Interviewer: A helix-borne phenylalanine, near a strand and a second helix, marks the site on our target, a plasmid stabilization system protein from Candidatus Jettenia.

The target sequence is: MAWTIAFKKDVFKFLDKQDAKVQERIKESLRTLLACLNKGTMPQSEIDIKRLKGKRKGFMRMRIGKIRLLFKIETSLQKVTIYAINGFVAQSRINI

The starting minibinder, of 63 residues, is: QNEEYTFSPEFMREAEEVVGRLLGRFSLEEQFRIMRRKYPGLSEEEAKDVFWTALVQVGARAQ

In silico complex, binder last:
Amino acid sequence: MAWTIAFKKDVFKFLDKQDAKVQERIKESLRTLLACLNKGTMPQSEIDIKRLKGKRKGFMRMRIGKIRLLFKIETSLQKVTIYAINGFVAQSRINI
Amino acid sequence: QNEEYTFSPEFMREAEEVVGRLLGRFSLEEQFRIMRRKYPGLSEEEAKDVFWTALVQVGARAQ
């Protein structure tokens, strides 16, 4: 029941550029996700999560204010991997 | 590339246990220094990533 989380290197590059307040907000959201998975539940009422379709089928997106995280849940490995993150999609038009 | 990813689950569980033992006893800065000494083969950047991840995992287990 102990789930782990992993990050693509580019995600850490983005995180390192954010101030401490933003980093803490992201950590709290990820803690909530892992805590629910550790209990065998999904946190759909507690955090803004959506399954993606089409080209990104199998991925999920988490929204934290203006920040979006692209991630995948691998139940057989009890692992969450964060693939991409962006903070100002409307301003930068970054495709995730 | 799919090759740009981080540490094994086994390693991250070990790092979480280390951080868990330090929680509440040391400042975050001191905890990071202890992590640096325990894993001297990691670059500073890698150690920051490991520590950040371990703090998430420890916090999740406390809930």

How do they meet?

Designer: Mainly through the binder's third helix, which lies against that phenylalanine, Phe12, the target strand from Thr4 to Phe7, and the target helix from Gln23 to Ala35. All structures and outcomes here are computed from models of the interface rather than measured.

Interviewer: What does Q57V do in that third helix?

Designer: It leaves predicted binding about the same. Binder Gln57 rests on target Thr4 and Ile5 and hydrogen-bonds to the Ile5 backbone, whereas valine only grazes target Trp3, Ile5 and Leu34. The bond seems dispensable, but the start remains the running best.

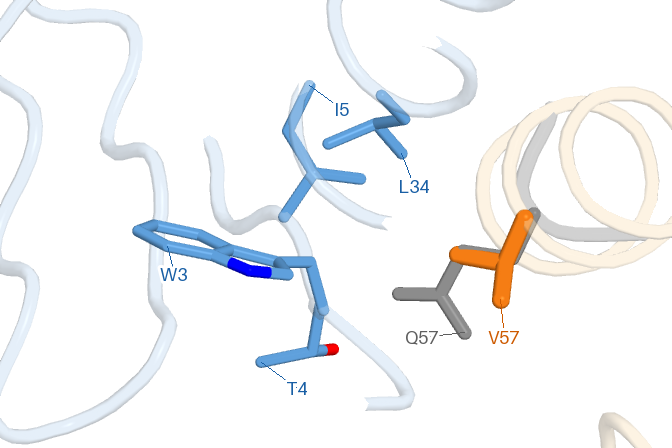
Q57V near target Trp3, Thr4, Ile5 and Leu34, with the old side chain gray, the new one orange and target residues blue. Dashes in these pictures mark polar contacts in a single prediction; the description keeps to bonds found in a majority of the models.

Interviewer: And E4D, T6F, P9H and R13S together?

Designer: The prediction hardly moves, and none is kept. Binder loop positions 4 and 6 lose faint contacts. In the first helix, His9 settles against target Thr4 while Ser13 largely gives up the arginine's contact there, possibly an even trade.

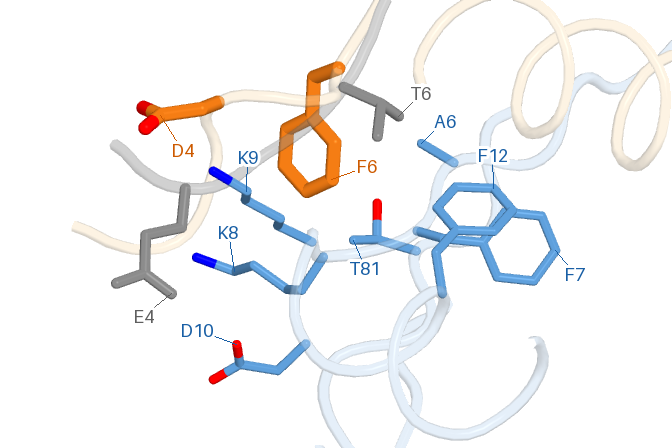
E4D and T6F, with target Ala6 through Asp10, Phe12 and Thr81.

Interviewer: What about P9D, V56A, A60S and R61A?

Designer: That mutant is a far poorer predicted binder, with no reliable placement on the target. Binder Val56 normally sits against target Lys27, Leu30 and Arg31, and Ala60 against Arg31 and Leu34, while Pro9 and Arg61 are peripheral. Lost nonpolar packing is a plausible cause, though the substitutions cannot be separated.

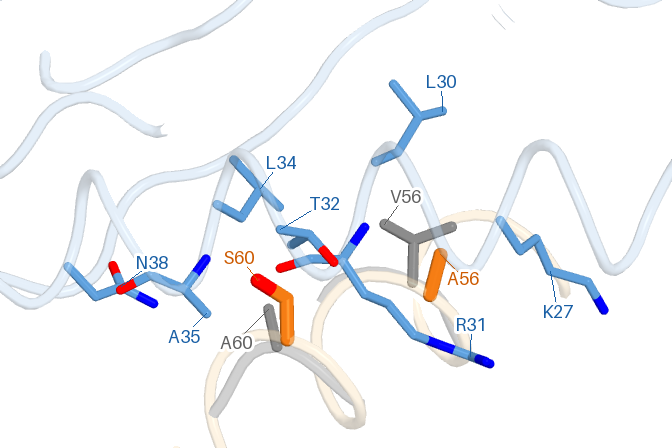
V56A and A60S laid onto the earlier pose, near target Lys27, Leu30, Arg31 and Leu34.

Interviewer: How does T6I fare?

Designer: It is computed to be neutral and is set aside. The binder loop loses the threonine's light touch on target Ala6 and Phe7. Binder Glu4 and Tyr5 pick up target Lys8 and Phe12, respectively, but binder Asp49 comes near the similarly charged target Asp16.

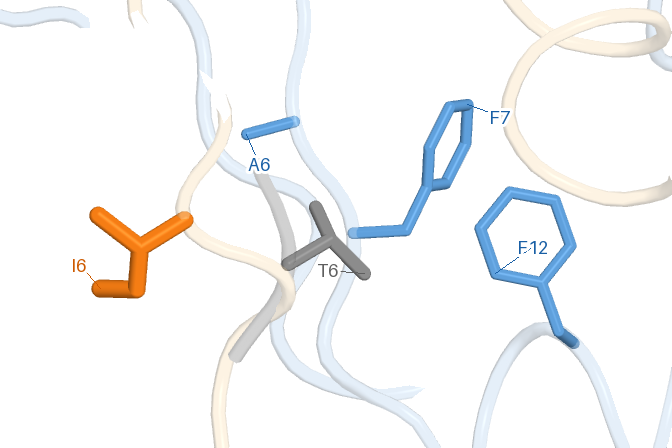
T6I beside target Ala6, Phe7 and Phe12.

Interviewer: What happens with Q57F?

Designer: It is expected to hurt badly. The glutamine's contacts with target Thr4 and Ile5 give way to an uncertain binding arrangement. Since valine also lacks the hydrogen bond and is tolerated, I infer that the aromatic ring is too bulky beside the strand.

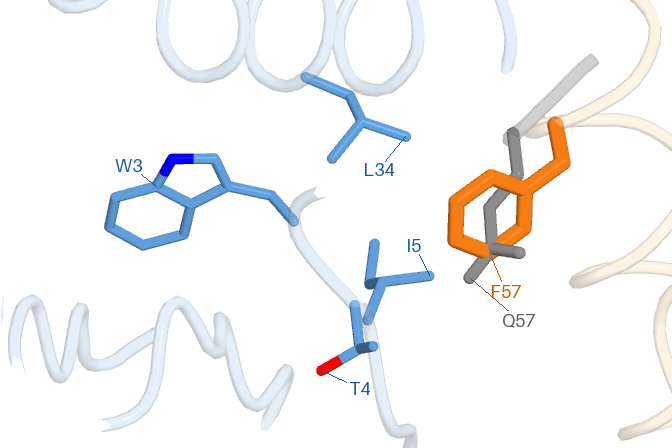
Q57F with target Trp3, Thr4, Ile5 and Leu34.

Interviewer: And W52V, T53I, Q57I and G59Y?

Designer: They come out far behind in the prediction, without a dependable pose. Binder Trp52 ordinarily nestles among target Phe7, Phe12, Leu15, Ile26, Lys27 and Leu30 and hydrogen-bonds to Gln23. Valine probably cannot fill that space, but the isoleucines facing the strand or the tyrosine near target Arg31 could also contribute.

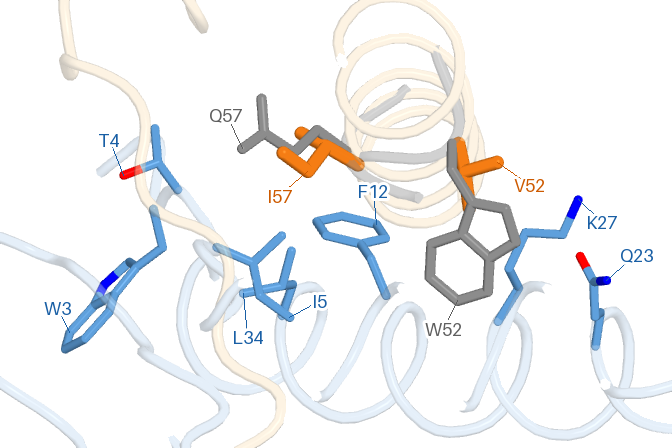
W52V and Q57I laid onto the earlier pose, near target Ile5, Phe12, Gln23 and Lys27.

Interviewer: What of E45A, V56I, Q57N and A60R?

Designer: This is expected to be a much weaker binder, and its contacts cannot be trusted. Binder Glu45 only skims target Lys13, but the other three positions lie directly against the target. Arginine may crowd the spot where alanine meets target Arg31 and Leu34, with charge repulsion besides, though nothing isolates it.

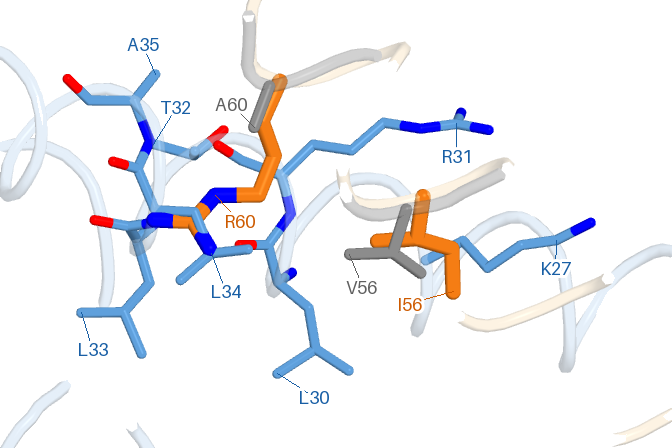
V56I and A60R laid onto the earlier pose, near target Lys27, Leu30, Arg31 and Leu34.

Interviewer: What does D49I do?

Designer: It gives a better predicted binder and becomes the running best. The aspartate in the third helix touches target Phe12, while isoleucine reaches Phe7 too. Binder Lys48 also gains contact with target Asp16, and binder Ala60 with target Ala35. Removing a negative charge beside aromatic rings and near Asp16 probably suits this patch.

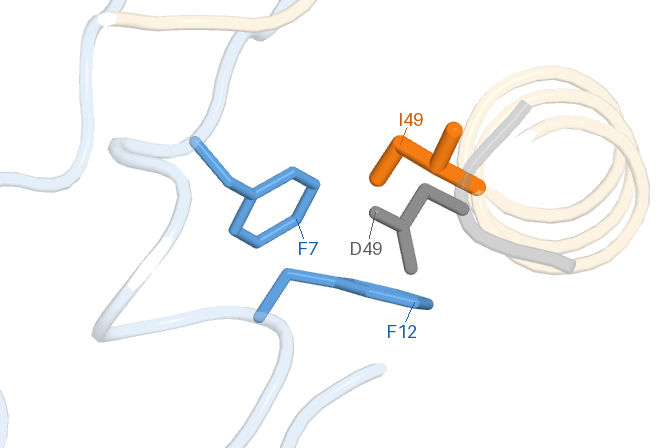
D49I beside target Phe7 and Phe12.

Interviewer: On that background, what about E4A, L55Y, Q57R and A60H?

Designer: The set is computed to be strongly unfavorable, with no credible docking. Alanine cannot keep binder Glu4's salt bridge to target Lys79. The other substitutions enlarge helix residues that meet target Thr4, Ile5, Arg31, Leu34 and Ala35, so crowding is a reasonable guess.

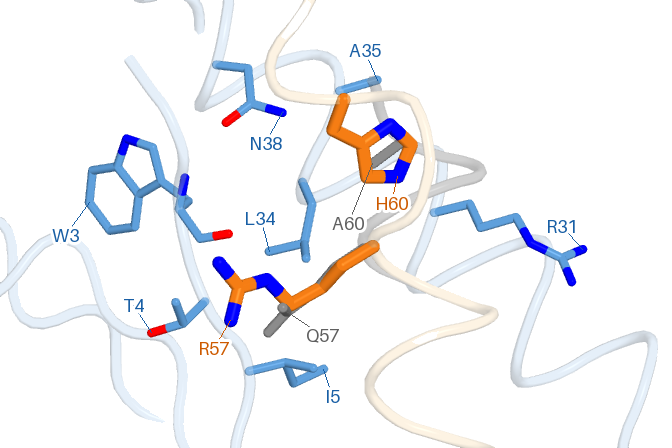
A60H and Q57R laid onto the earlier pose, near target Thr4, Ile5, Arg31 and Leu34.

Interviewer: And Q57N alone?

Designer: It comes out level in the prediction, so glutamine stays. The shorter amide still touches target Thr4 and bonds to the Ile5 backbone. Binder Thr53 gains packing against target Ile5 and Phe7, while binder Ala60 loses target Ala35. This suggests Q57N alone does not explain the earlier mutant containing it.

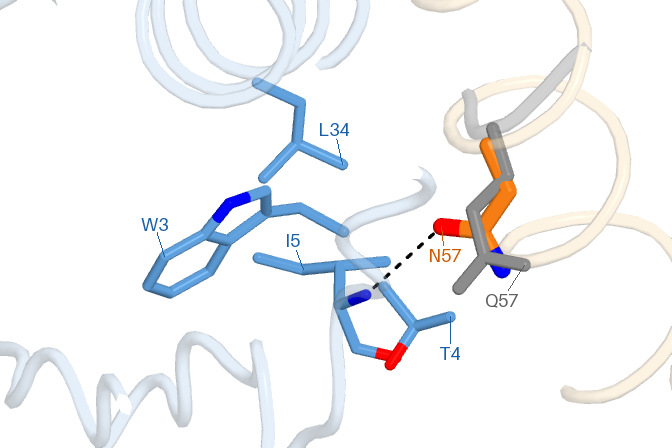
Q57N with target Trp3, Thr4, Ile5 and Leu34.

Interviewer: How does G59A fare?

Designer: It is expected to help, and joins D49I in the running best. Glycine scarcely reaches target Arg31, whereas alanine's methyl group rests on it and may also steady the third helix. Binder Leu28 gains target Gln23 and Glu24, and binder Glu45 gains target Lys9. In exchange, binder Ile49 loses target Phe7, and binder Trp52 loses target Leu30 and its bond to Gln23.

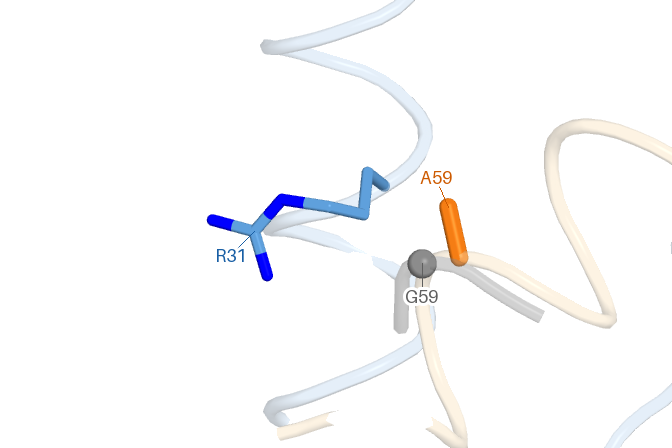
G59A beside target Arg31.

Interviewer: What about E4P, I49S, V50I and T53S?

Designer: This mutant comes out ahead in the prediction, and all four carry forward. Binder Pro4 gives up salt bridges to target Lys8 and Lys79 and lies along Ala6, Phe7 and Lys8. In the binder helix, Ser53 hydrogen-bonds to the target Ile5 backbone, where threonine only brushes the strand. Ser49 keeps target Phe12 and remains uncharged, and position 50 still makes no lasting contact.

The binder loop also shifts. Asn2 takes over Glu3's backbone bond to target Lys9, and Glu3 moves its salt bridge from Lys9 to Lys8. Binder Glu45 loses Lys9 too. A better fit along the strand may explain the gain, but no single substitution can claim it.

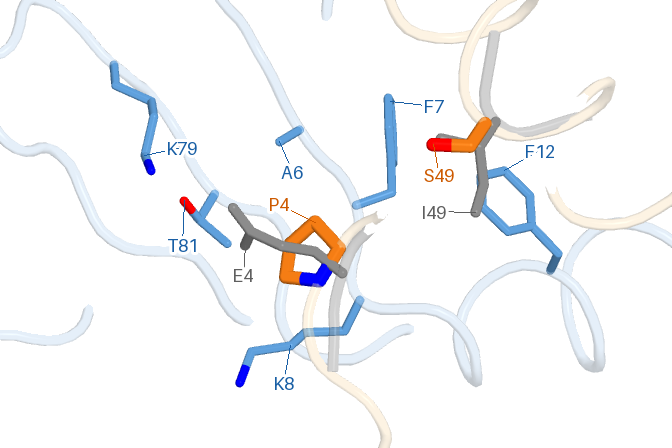
E4P and I49S with target Ala6, Phe7, Lys8, Phe12 and Lys79.

Interviewer: And L55A, V56D, Q57V and A60W?

Designer: They make a far poorer predicted binder, whose position is unresolved. In the running best, Leu55 meets target Lys27, Val56 meets target Ile5, Leu30 and Leu34, and Ala60 meets target Leu34 and Ala35. A buried charge at 56 and a large ring at 60 are likely culprits, since Q57V alone is neutral in the starting design.

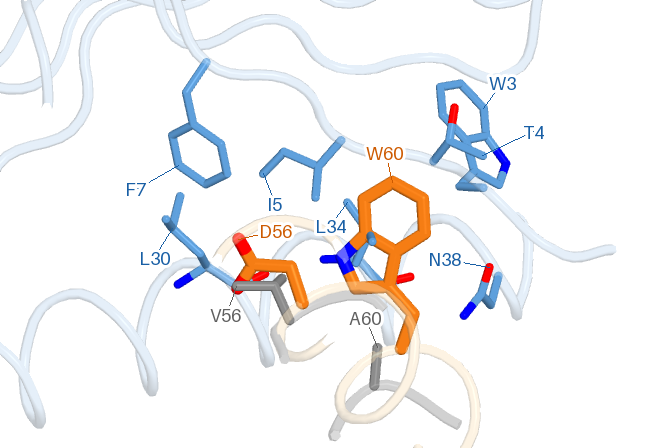
A60W and V56D laid onto the earlier pose, near target Ile5, Leu30, Leu34 and Asn38.

Interviewer: What does E3Y do?

Designer: It is computed to be unfavorable and is dropped. Binder Glu3's salt bridge to target Lys8 becomes a glancing tyrosine contact with Lys8 and Lys9. Binder Asn2 loses its backbone pairing and Pro4 leaves target Ala6 and Phe7, although binder Glu45 regains Lys9. The charge pair may hold the loop in place.

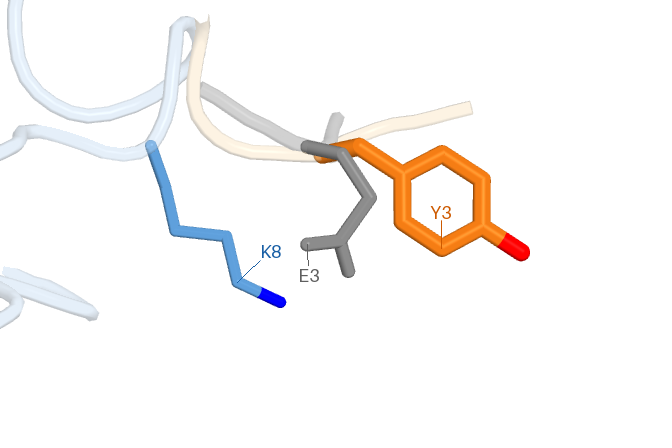
E3Y beside target Lys8.

Interviewer: How about Q1E?

Designer: Predicted binding is essentially unchanged, so glutamine stays. Either residue bonds to target Lys9 through its own backbone, which presumably makes the side chain unimportant.

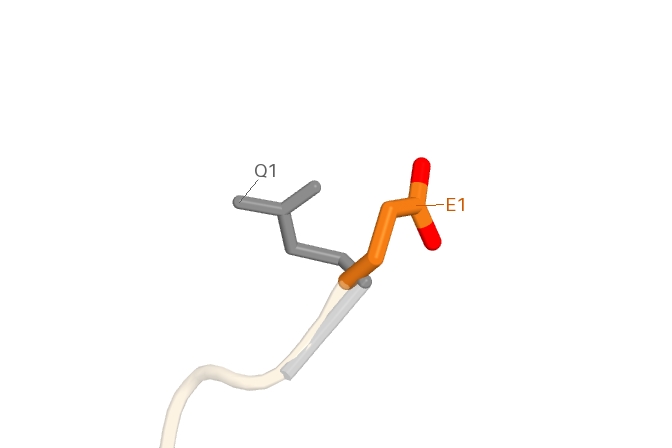
Q1E, with no target residue close enough to draw.

Interviewer: And K48R?

Designer: It is expected neither to help nor to hurt, and lysine stays. Both side chains reach from the third helix to target Phe12 and form a salt bridge with Asp16, so either positive charge appears to serve.

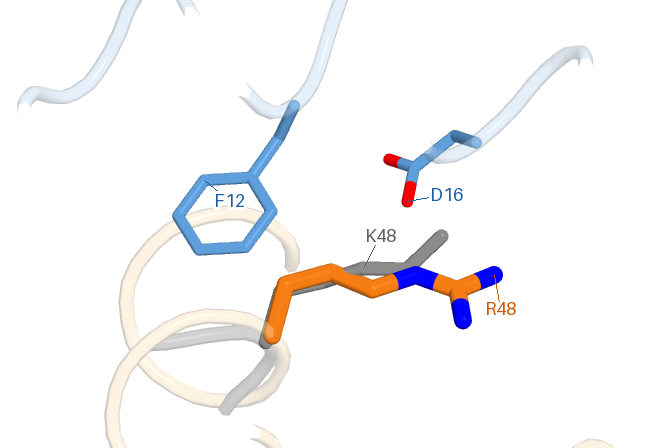
K48R with target Phe12 and Asp16.

Interviewer: What happens with Q63M?

Designer: It ties with the running best in the prediction and is not kept. At the binder's tail, glutamine and methionine both just graze target Arg31, probably too lightly to matter.

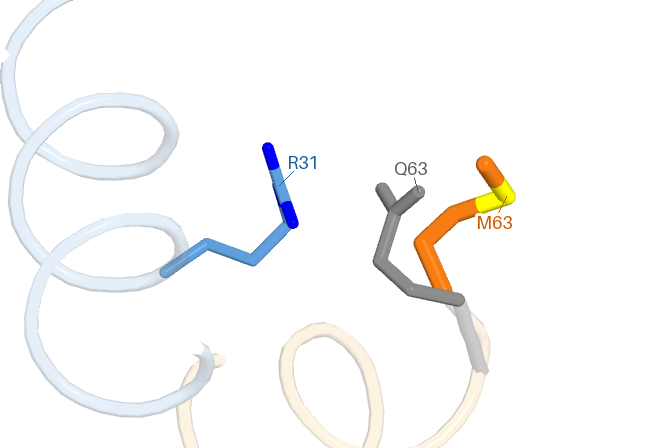
Q63M beside target Arg31.

Interviewer: Which design is best overall?

Designer: The one carrying E4P, D49S, V50I, T53S and G59A relative to the start. It is a far better predicted binder than the starting design, with a confidently modelled interface.

Its sequence is: QNEPYTFSPEFMREAEEVVGRLLGRFSLEEQFRIMRRKYPGLSEEEAKSIFWSALVQVAARAQ

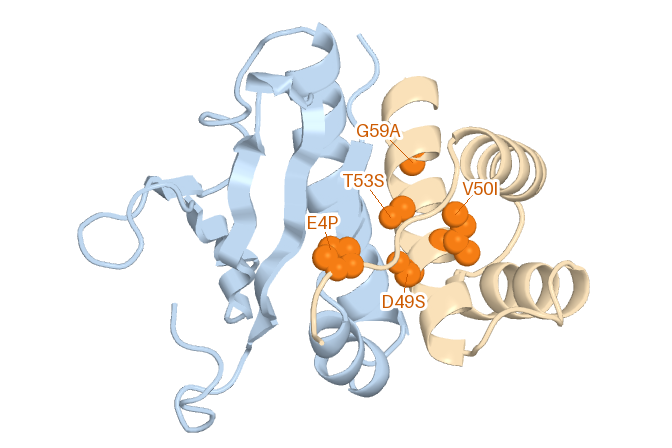
The whole final complex, with the target pale blue, the binder pale orange and side chains that differ from the start as orange spheres.

Interviewer: So what does this target want from a binder?

Designer: The predictions favor a helix with Trp52 against target Phe7, Phe12 and Leu15, nonpolar Val56 against target Ile5, Leu30 and Leu34, and alanines at 59 and 60 along the target helix. They favor an uncharged residue at binder position 49 and accept lysine or arginine at 48, opposite target Asp16. Binder Ser53 and Gln57 bond to the strand's backbone, while Pro4 lies along it and acidic Glu3 pairs with target Lys8.

They disfavor a bulky ring at 57, although valine and asparagine are tolerated, and tyrosine in place of Glu3. Less certainly, because the evidence comes from combined substitutions, they argue against shrinking Trp52, shrinking or charging Val56, and putting a large side chain at 60.